# Edits to a nanobody designed against 2-iminobutanoate/2-iminopropanoate deaminase

Target deaminase: MTIKRLQPEERLTGAVVHGHTVYLAGQVADDPTLDAEGQTADILRQIDALLAEAGTSSARLLSVQIFLSDMNDMAAMNRAWDAWLDRDAKPARATVEARLADPRWKVEITGIAALP

Starting nanobody (VHH): EVQLVESGGGLVQPGGSLRLSCAASGFSIEYYGMSWVRQAPGKGLEWIGRIWSSGRTDYNPSLESLVTISRDNSKNTLYLQMNSLRAEDTATYYCARQYRYTLLPGLEGLRYWGQGTTVTVSS

A model of the two together, with the target as the first chain:
Amino acid sequence: MTIKRLQPEERLTGAVVHGHTVYLAGQVADDPTLDAEGQTADILRQIDALLAEAGTSSARLLSVQIFLSDMNDMAAMNRAWDAWLDRDAKPARATVEARLADPRWKVEITGIAALP
Amino acid sequence: EVQLVESGGGLVQPGGSLRLSCAASGFSIEYYGMSWVRQAPGKGLEWIGRIWSSGRTDYNPSLESLVTISRDNSKNTLYLQMNSLRAEDTATYYCARQYRYTLLPGLEGLRYWGQGTTVTVSS
Repeated sequence: MTIKRLQPEERLTGAVVHGHTVYLAGQVADDPTLDAEGQTADILRQIDALLAEAGTSSARLLSVQIFLSDMNDMAAMNRAWDAWLDRDAKPARATVEARLADPRWKVEITGIAALP
Repeated sequence: EVQLVESGGGLVQPGGSLRLSCAASGFSIEYYGMSWVRQAPGKGLEWIGRIWSSGRTDYNPSLESLVTISRDNSKNTLYLQMNSLRAEDTATYYCARQYRYTLLPGLEGLRYWGQGTTVTVSS
């Protein structure tokens, strides 16, 4: 089966498609000056766009991992998540605290989705 | 095969206005931060501003009153509107695409660059 690589950069690829599965790189906010709610909203918009480029949608997300630099930002992250979420297609989700690669990033989200 | 091609440069009189274009191919500008940068003859690179993938813009504070960055996602094209031009605005103007997954300071965060278009402000 062909491996399709979307949004490649020097050390990683934004999404990899193999078979019927899409694997997302960790997504971070484009604008790091946003608060946790804003960074989450930006990340989810980027995920929607990247999944659409792959030929699928957020309704087909299977598994999501959320990393917060500060667990006190859980409520802010959830506000953006809840505003975006399809209640009929909730993915499996885990949220943990982690030191992110840049101190300005408050949220990082990775995930796996199915193609139709 | 990411390519950025600037156009619209040329000779303009002091006090005039000019709109530069940056045609992108090999990617959709909608999903990336995009910047304009200039280099005056014999000088270093000067960051002008950016449009984030969300459409939000921010600018070098010293240029903010003179420039506007916009884009047309359907044409995959970035624009720089410059007004009230002065001799010190004479430069080669570049558009550049930011890294998406790597956050680097300043101009180091710009991965792909066009070849530039030259603006000369002179009577």

The site consists largely of target loops. The binder's CDR3 meets target Gln7, Glu9, Leu12, Gly14 and Gln27, reaching also to helical Gln46 and the loop around Arg104. CDR2 covers target Asp30 to Pro32, while CDR1 touches target Gln7 and Ala49. Numbering is sequential along each chain and follows no antibody scheme.

All structures and binding outcomes here come from computation, not measurement. Each mutant is made from, and compared with, the baseline: the best design so far.

## 1. p.Tyr32Asn/p.Arg100His

The binder is altered by p.Tyr32Asn/p.Arg100His, and its predicted grip loosens greatly. In the baseline, Tyr32 of CDR1 rests against target Gln7, while Arg100 of CDR3 hydrogen-bonds to target Gln7 and Gln46. The mutant cannot be placed reliably, and this pair alone does not show which edit is responsible.

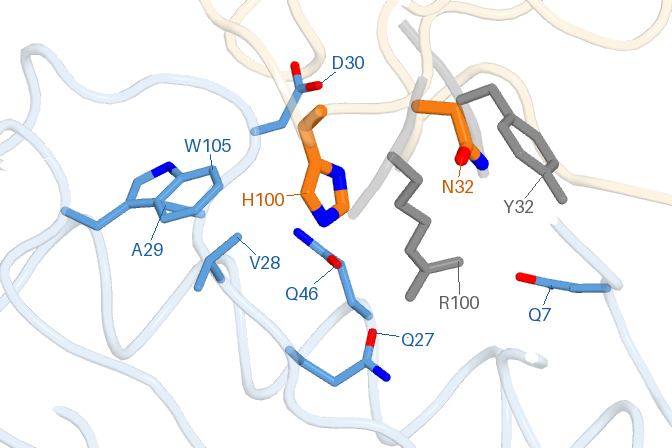
The p.Tyr32Asn/p.Arg100His edits, with old side chains gray, new ones orange, and target residues including Gln7, Asp30 and Gln46 blue. Throughout, dashed lines are the polar contacts of just the one model drawn; the text follows the consensus of the predictions, so the two can differ.

## 2. p.Arg100Tyr/p.Thr102Asn

The p.Arg100Tyr/p.Thr102Asn mutant is expected to bind more weakly than the baseline. Binder Thr102 only grazes target Glu9, so the better-connected Arg100 is the likelier source of the loss. Without a dependable model of the complex, that remains an inference.

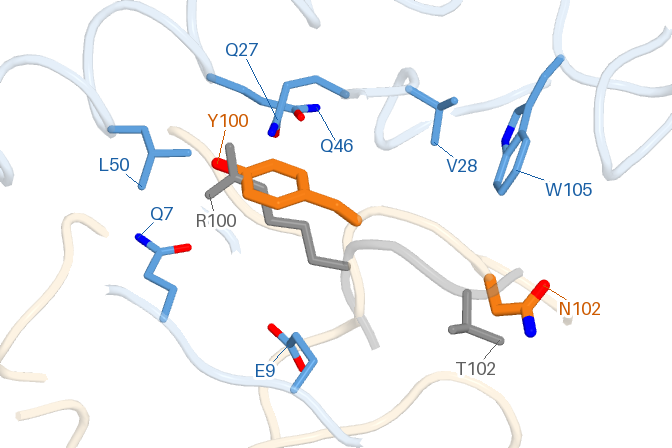
The p.Arg100Tyr/p.Thr102Asn edits with target Gln7, Glu9 and Gln46.

## 3. p.Tyr32Arg/p.Tyr99Trp

Modelling flags p.Tyr32Arg/p.Tyr99Trp for a possible affinity loss. Binder Tyr99, in CDR3, lies against target Glu9 and hydrogen-bonds to Glu10. Tryptophan is bulkier and lacks the hydroxyl, while arginine puts a charge where a ring meets target Gln7. Either could interfere, but no clear binding mode emerges.

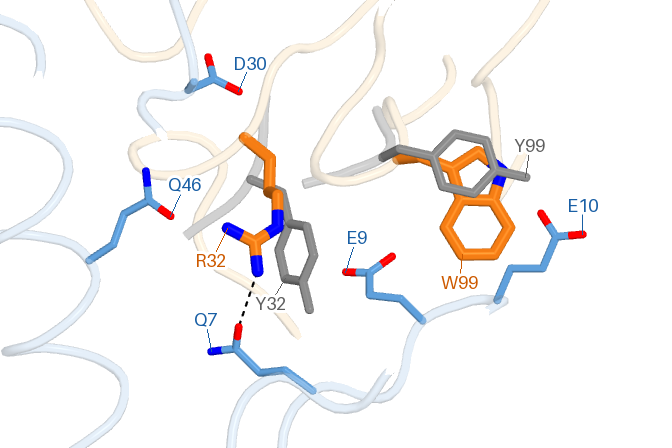
The p.Tyr32Arg/p.Tyr99Trp edits with target Gln7, Glu9 and Glu10.

## 4. p.Tyr32Gln/p.Arg100Phe

With p.Tyr32Gln/p.Arg100Phe, the modelled hold on the target is much looser. Phenylalanine cannot reproduce the side-chain hydrogen bonds from binder Arg100 to target Gln7 and Gln46, and glutamine removes the ring at binder position 32. The mutant's placement is too uncertain to assign new contacts.

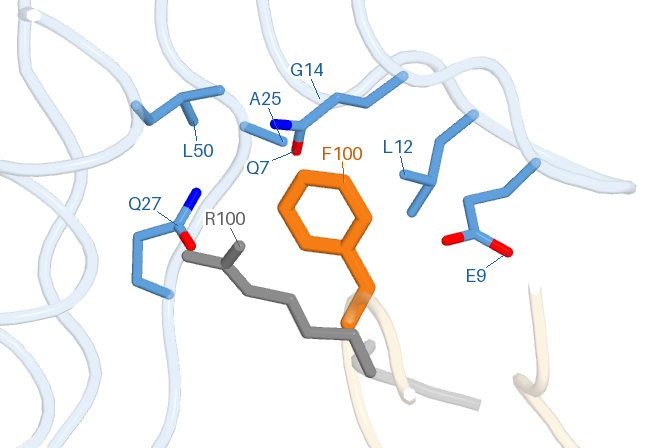
The p.Arg100Phe edit with target Gln7, Glu9 and Gln27.

## 5. p.Arg100Thr

The p.Arg100Thr mutant is predicted to bind far more weakly than the baseline. This edit alone leaves the binder without a credible bound arrangement. Threonine is polar but short, suggesting that arginine's long reach and hydrogen-bond donors matter among the target's glutamines.

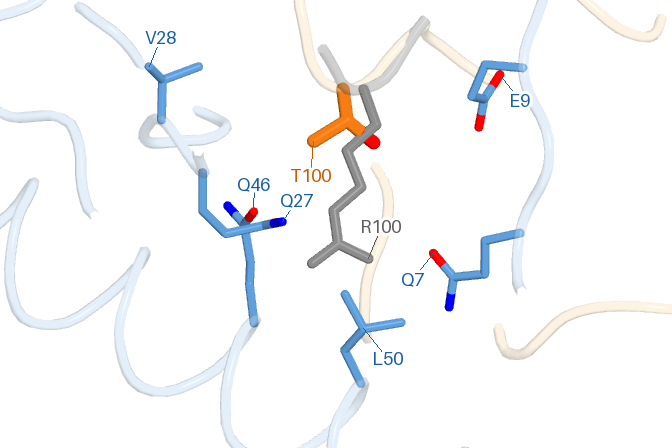
The p.Arg100Thr edit with target Gln7, Gln27 and Gln46.

## 6. p.Tyr32Asn

For p.Tyr32Asn, the forecast is little change in affinity, and the baseline stays. Binder Asn32 gives up the packing against target Gln7 and only brushes Asp30. Binder Ser53 and Arg100 lose some contacts, perhaps offset by a backbone hydrogen bond from binder Gly33 to target Asp30 and a salt bridge from binder Arg97 to target Glu9. This tolerance points to p.Arg100His as the main liability in mutant 1.

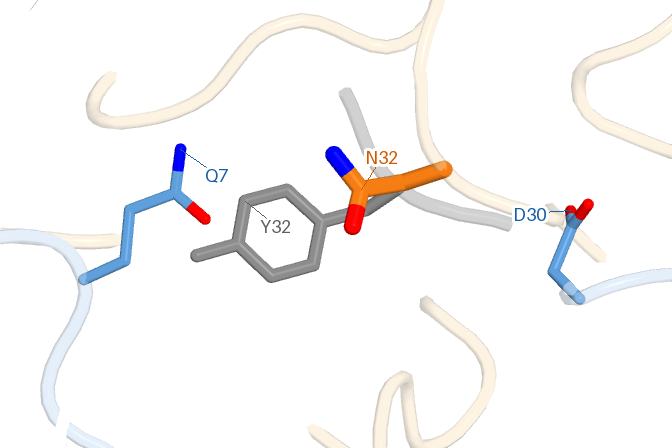
The p.Tyr32Asn edit with target Gln7 and Asp30.

## 7. p.Ser53Thr/p.Tyr101Thr

Introducing p.Ser53Thr/p.Tyr101Thr sharply loosens the computed grip. Ser53 of CDR2 hydrogen-bonds to target Asp30 and Arg45, while Tyr101 of CDR3 nestles among target Glu9, Leu12, Gly14 and Gln27. An added methyl may crowd the former site and a missing ring may underfill the latter, but no trustworthy structure separates the effects.

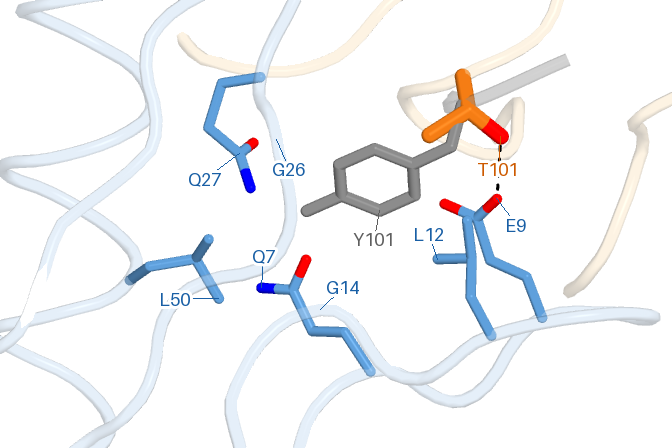
The p.Tyr101Thr edit with target Glu9, Leu12, Gly14 and Gln27.

## 8. p.Trp52Gly/p.Arg97Trp

Much weaker binding than the baseline is expected of p.Trp52Gly/p.Arg97Trp. Glycine removes the CDR2 ring covering target Asp30, Asp31 and Pro32. Binder Arg97 has no lasting target contact, although tryptophan there could disturb the base of CDR3. The complex is not modelled with confidence, so both explanations stay open.

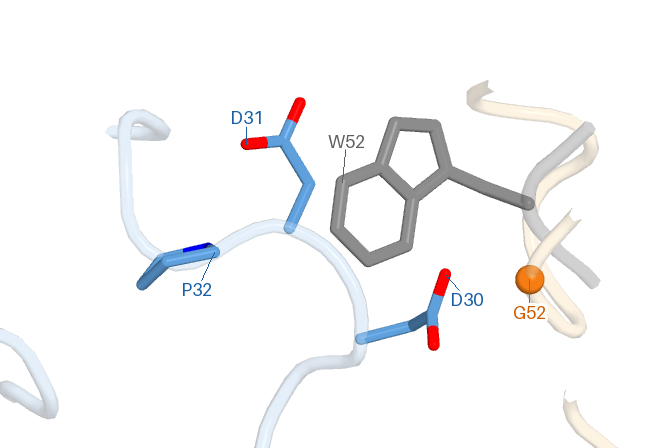
The p.Trp52Gly edit with target Asp30, Asp31 and Pro32.

## 9. p.Tyr99Arg/p.Arg100Ile

The prediction for p.Tyr99Arg/p.Arg100Ile is a possible drop in affinity. The binder loses the ring against target Glu9 and the side-chain donors to target Gln7 and Gln46, and its position becomes uncertain. An arginine one residue earlier apparently cannot stand in for Arg100.

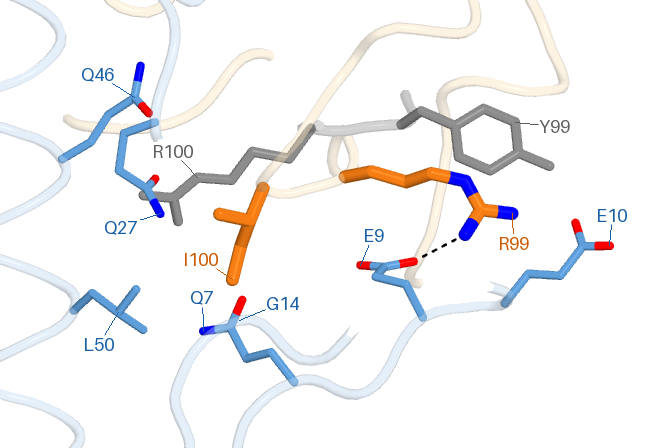
The p.Tyr99Arg/p.Arg100Ile edits with target Gln7, Glu9, Glu10 and Gln46.

## 10. p.Tyr32Phe

The binder is altered by p.Tyr32Phe, and its predicted grip tightens, making this the new baseline. The ring still rests against target Gln7 without its hydroxyl. Binder Arg100 exchanges its contacts with target Gln7 for a hydrogen bond to the backbone of target Val28. Binder Tyr31 now meets target Arg45, and the binder Gly33 backbone bonds to target Asp30. The benefit may therefore come from how the neighbours settle.

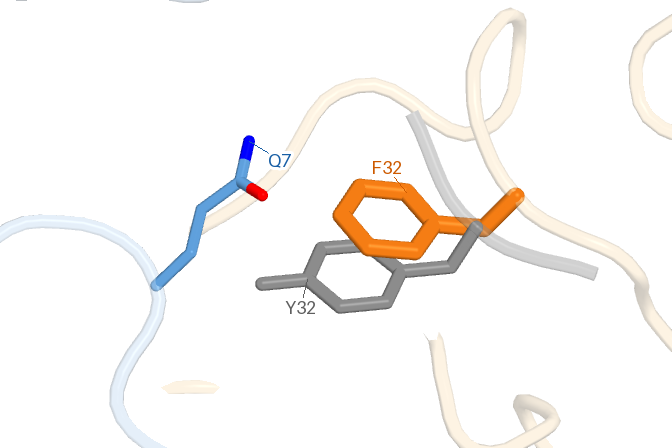
The p.Tyr32Phe edit with target Gln7.

## 11. p.Trp52Phe

The p.Trp52Phe mutant is expected to bind on par with the baseline and is not retained. The smaller ring still covers target Asp30 and Asp31 but no longer reaches Pro32, and binder Ser53 loses its packing against target Asp30. A phenyl ring seems to supply most of what this position needs.

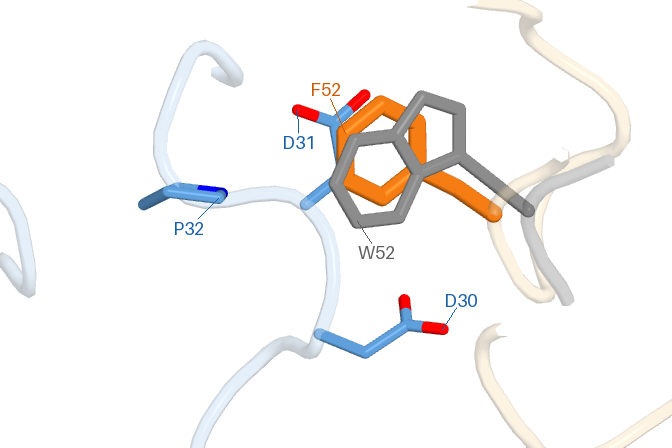
The p.Trp52Phe edit with target Asp30, Asp31 and Pro32.

## 12. p.Tyr101Thr

Modelling flags p.Tyr101Thr for a possible loss of affinity. In the baseline, binder Tyr101 hydrogen-bonds to target Gln7 and Gln27 and packs broadly, whereas threonine keeps only the contact with target Leu12. Binder Arg100 also loses its bonds to target Val28 and Gln46. New bonds elsewhere, including binder Ser54 to target Asp31, apparently do not compensate.

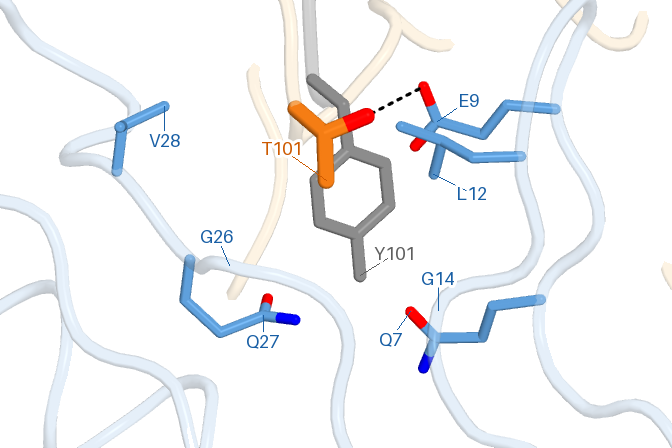
The p.Tyr101Thr edit with target Gln7, Leu12 and Gln27.

## 13. p.Arg100Ser

After p.Arg100Ser, the modelled hold is far looser. Binder Arg100 bonds to target Gln27, Gln46 and the Val28 backbone, a span serine is probably too short to cover. As with threonine here, no reliable complex results.

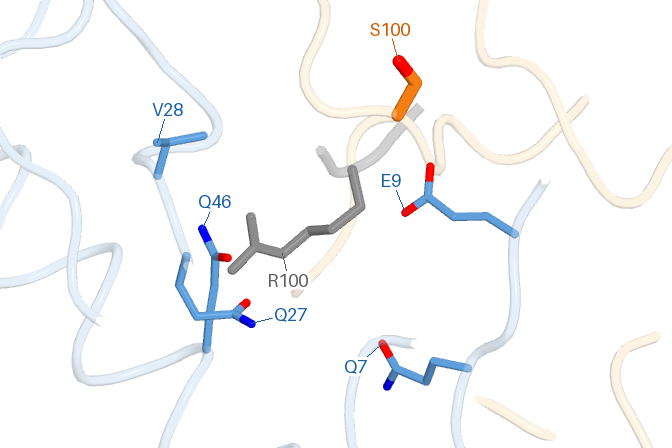
The p.Arg100Ser edit with target Gln27, Val28 and Gln46.

## 14. p.Tyr101His/p.Leu103Met

The p.Tyr101His/p.Leu103Met mutant is predicted to bind less strongly than the baseline. Binder His101 packs against target Leu12 and Gln27 and bonds to the Gly26 backbone, but loses target Gln7, Glu9 and Gly14. Binder Met103 preserves leucine's contacts with target Pro32, Asp102 and Trp105 and adds Arg104. The smaller ring is thus the likelier cause, though neither edit is isolated.

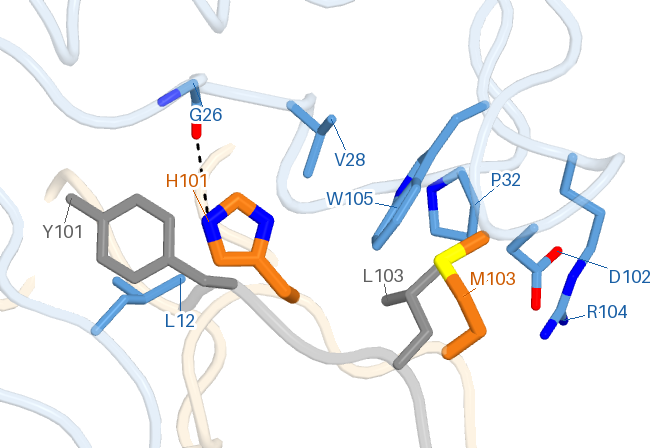
The p.Tyr101His/p.Leu103Met edits with target Leu12, Gly26, Pro32 and Arg104.

## 15. p.Gln98His/p.Pro105Asp

For p.Gln98His/p.Pro105Asp, computation signals a possible affinity gain, and both CDR3 edits join the baseline. Binder Asp105 forms a salt bridge with target Arg104, where proline has no stable contact. Binder Gln98 only skims target Asp30, and His98 has no persistent partner. Binder Arg50 also gains a salt bridge to target Asp30. Charge pairing plausibly explains the gain, although histidine could contribute indirectly.

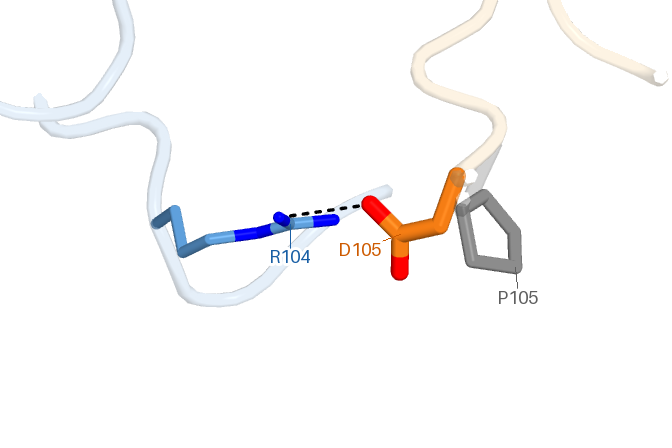
The p.Pro105Asp edit with target Arg104.

## 16. p.Tyr101Pro

Introducing p.Tyr101Pro greatly loosens the predicted grip. Proline lacks the aromatic ring and hydroxyl, and its missing backbone NH may prevent the bond to target Glu9. It could also distort CDR3, but the model is too uncertain to show this.

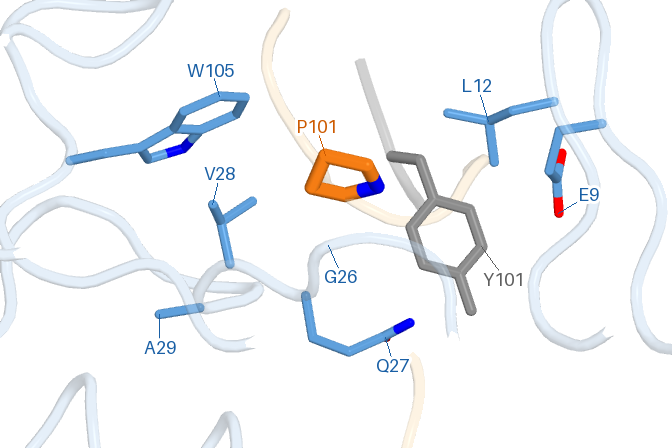
The p.Tyr101Pro edit with target Glu9, Leu12 and Gln27.

## 17. p.Tyr101Ser

The p.Tyr101Ser mutant is expected to bind much more weakly than the baseline. Tyrosine's packing and hydrogen bonds give way to glancing contacts with target Gly26, Val28 and Trp105. Binder Phe32 and Tyr99 also stop packing against target Gln7 and Glu9, respectively. A salt bridge from binder Arg97 to target Glu9 appears, but seemingly cannot make up for the vacated space.

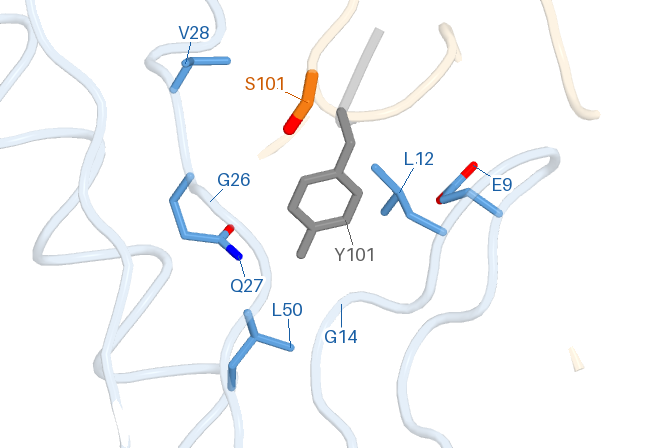
The p.Tyr101Ser edit with target Glu9, Leu12, Gly26 and Val28.

## 18. p.Gly33Ser/p.Arg56His

Modelling flags p.Gly33Ser/p.Arg56His for a possible affinity gain, and both edits are kept. Ser33 of CDR1 retains the backbone bond to target Asp30 and adds a side-chain bond to it. In CDR2, His56 hydrogen-bonds to target Asp31, replacing arginine's salt bridge there and its bond to target Thr33. Binder Glu30, Tyr31 and Ser54 gain contacts, while the binder Arg50 salt bridge and a bond from binder Ser53 to target Asp42 disappear. Compact donors may fit this acidic loop well, but neither edit can be credited alone.

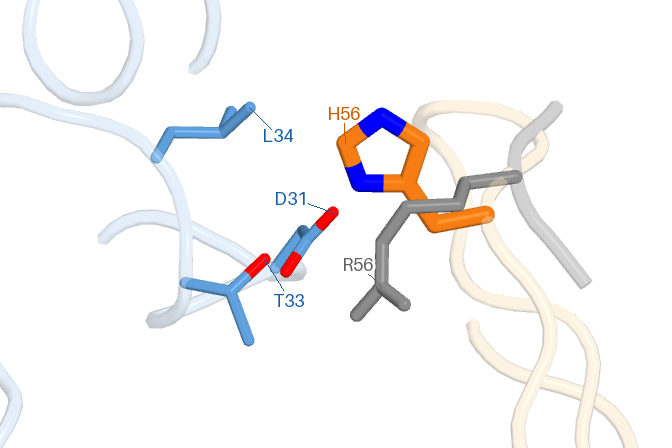
The p.Arg56His edit with target Asp31, Thr33 and Leu34.

## The resulting design and what the target favors

The best design carries p.Tyr32Phe/p.Gly33Ser/p.Arg56His/p.Gln98His/p.Pro105Asp. It is predicted to bind far better than the starting nanobody, with a confidently modelled interface.

Final nanobody: EVQLVESGGGLVQPGGSLRLSCAASGFSIEYFSMSWVRQAPGKGLEWIGRIWSSGHTDYNPSLESLVTISRDNSKNTLYLQMNSLRAEDTATYYCARHYRYTLLDGLEGLRYWGQGTTVTVSS

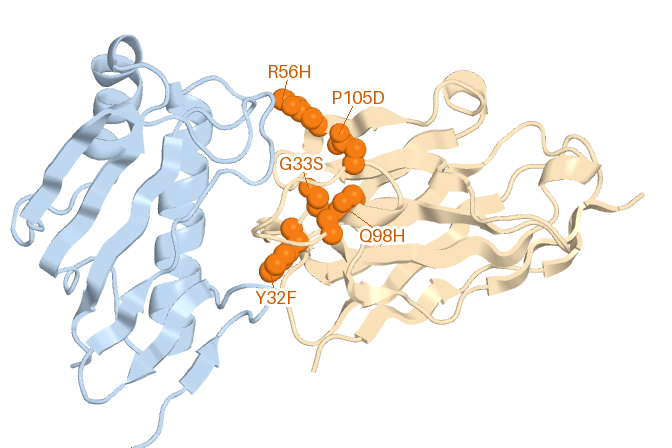
The final complex, with the target pale blue, the binder pale orange and side chains that differ from the start as orange spheres.

The predictions favor a CDR3 anchored by Arg100 and Tyr101. Binder position 100 appears to need a long hydrogen-bond donor reaching target Gln46 and the Val28 backbone. Position 101 suits a large, hydroxyl-bearing ring that lies against target Leu12 and Gly14 and bonds to Gln7 and Gln27. Nearby, binder Tyr99 covers target Glu9, hydrophobic binder Leu103 meets target Pro32 and Trp105, and acidic binder Asp105 pairs with target Arg104.

Around target Asp30 and Asp31, the models favor an aromatic ring at binder position 52 and compact polar side chains at 33, 53, 54 and 56, though the polar preferences rest on contacts and paired edits. Binder position 32 tolerates asparagine but does best with phenylalanine. The changes to avoid are replacements of binder Arg100 or Tyr101: every mutant carrying one has weaker predicted binding.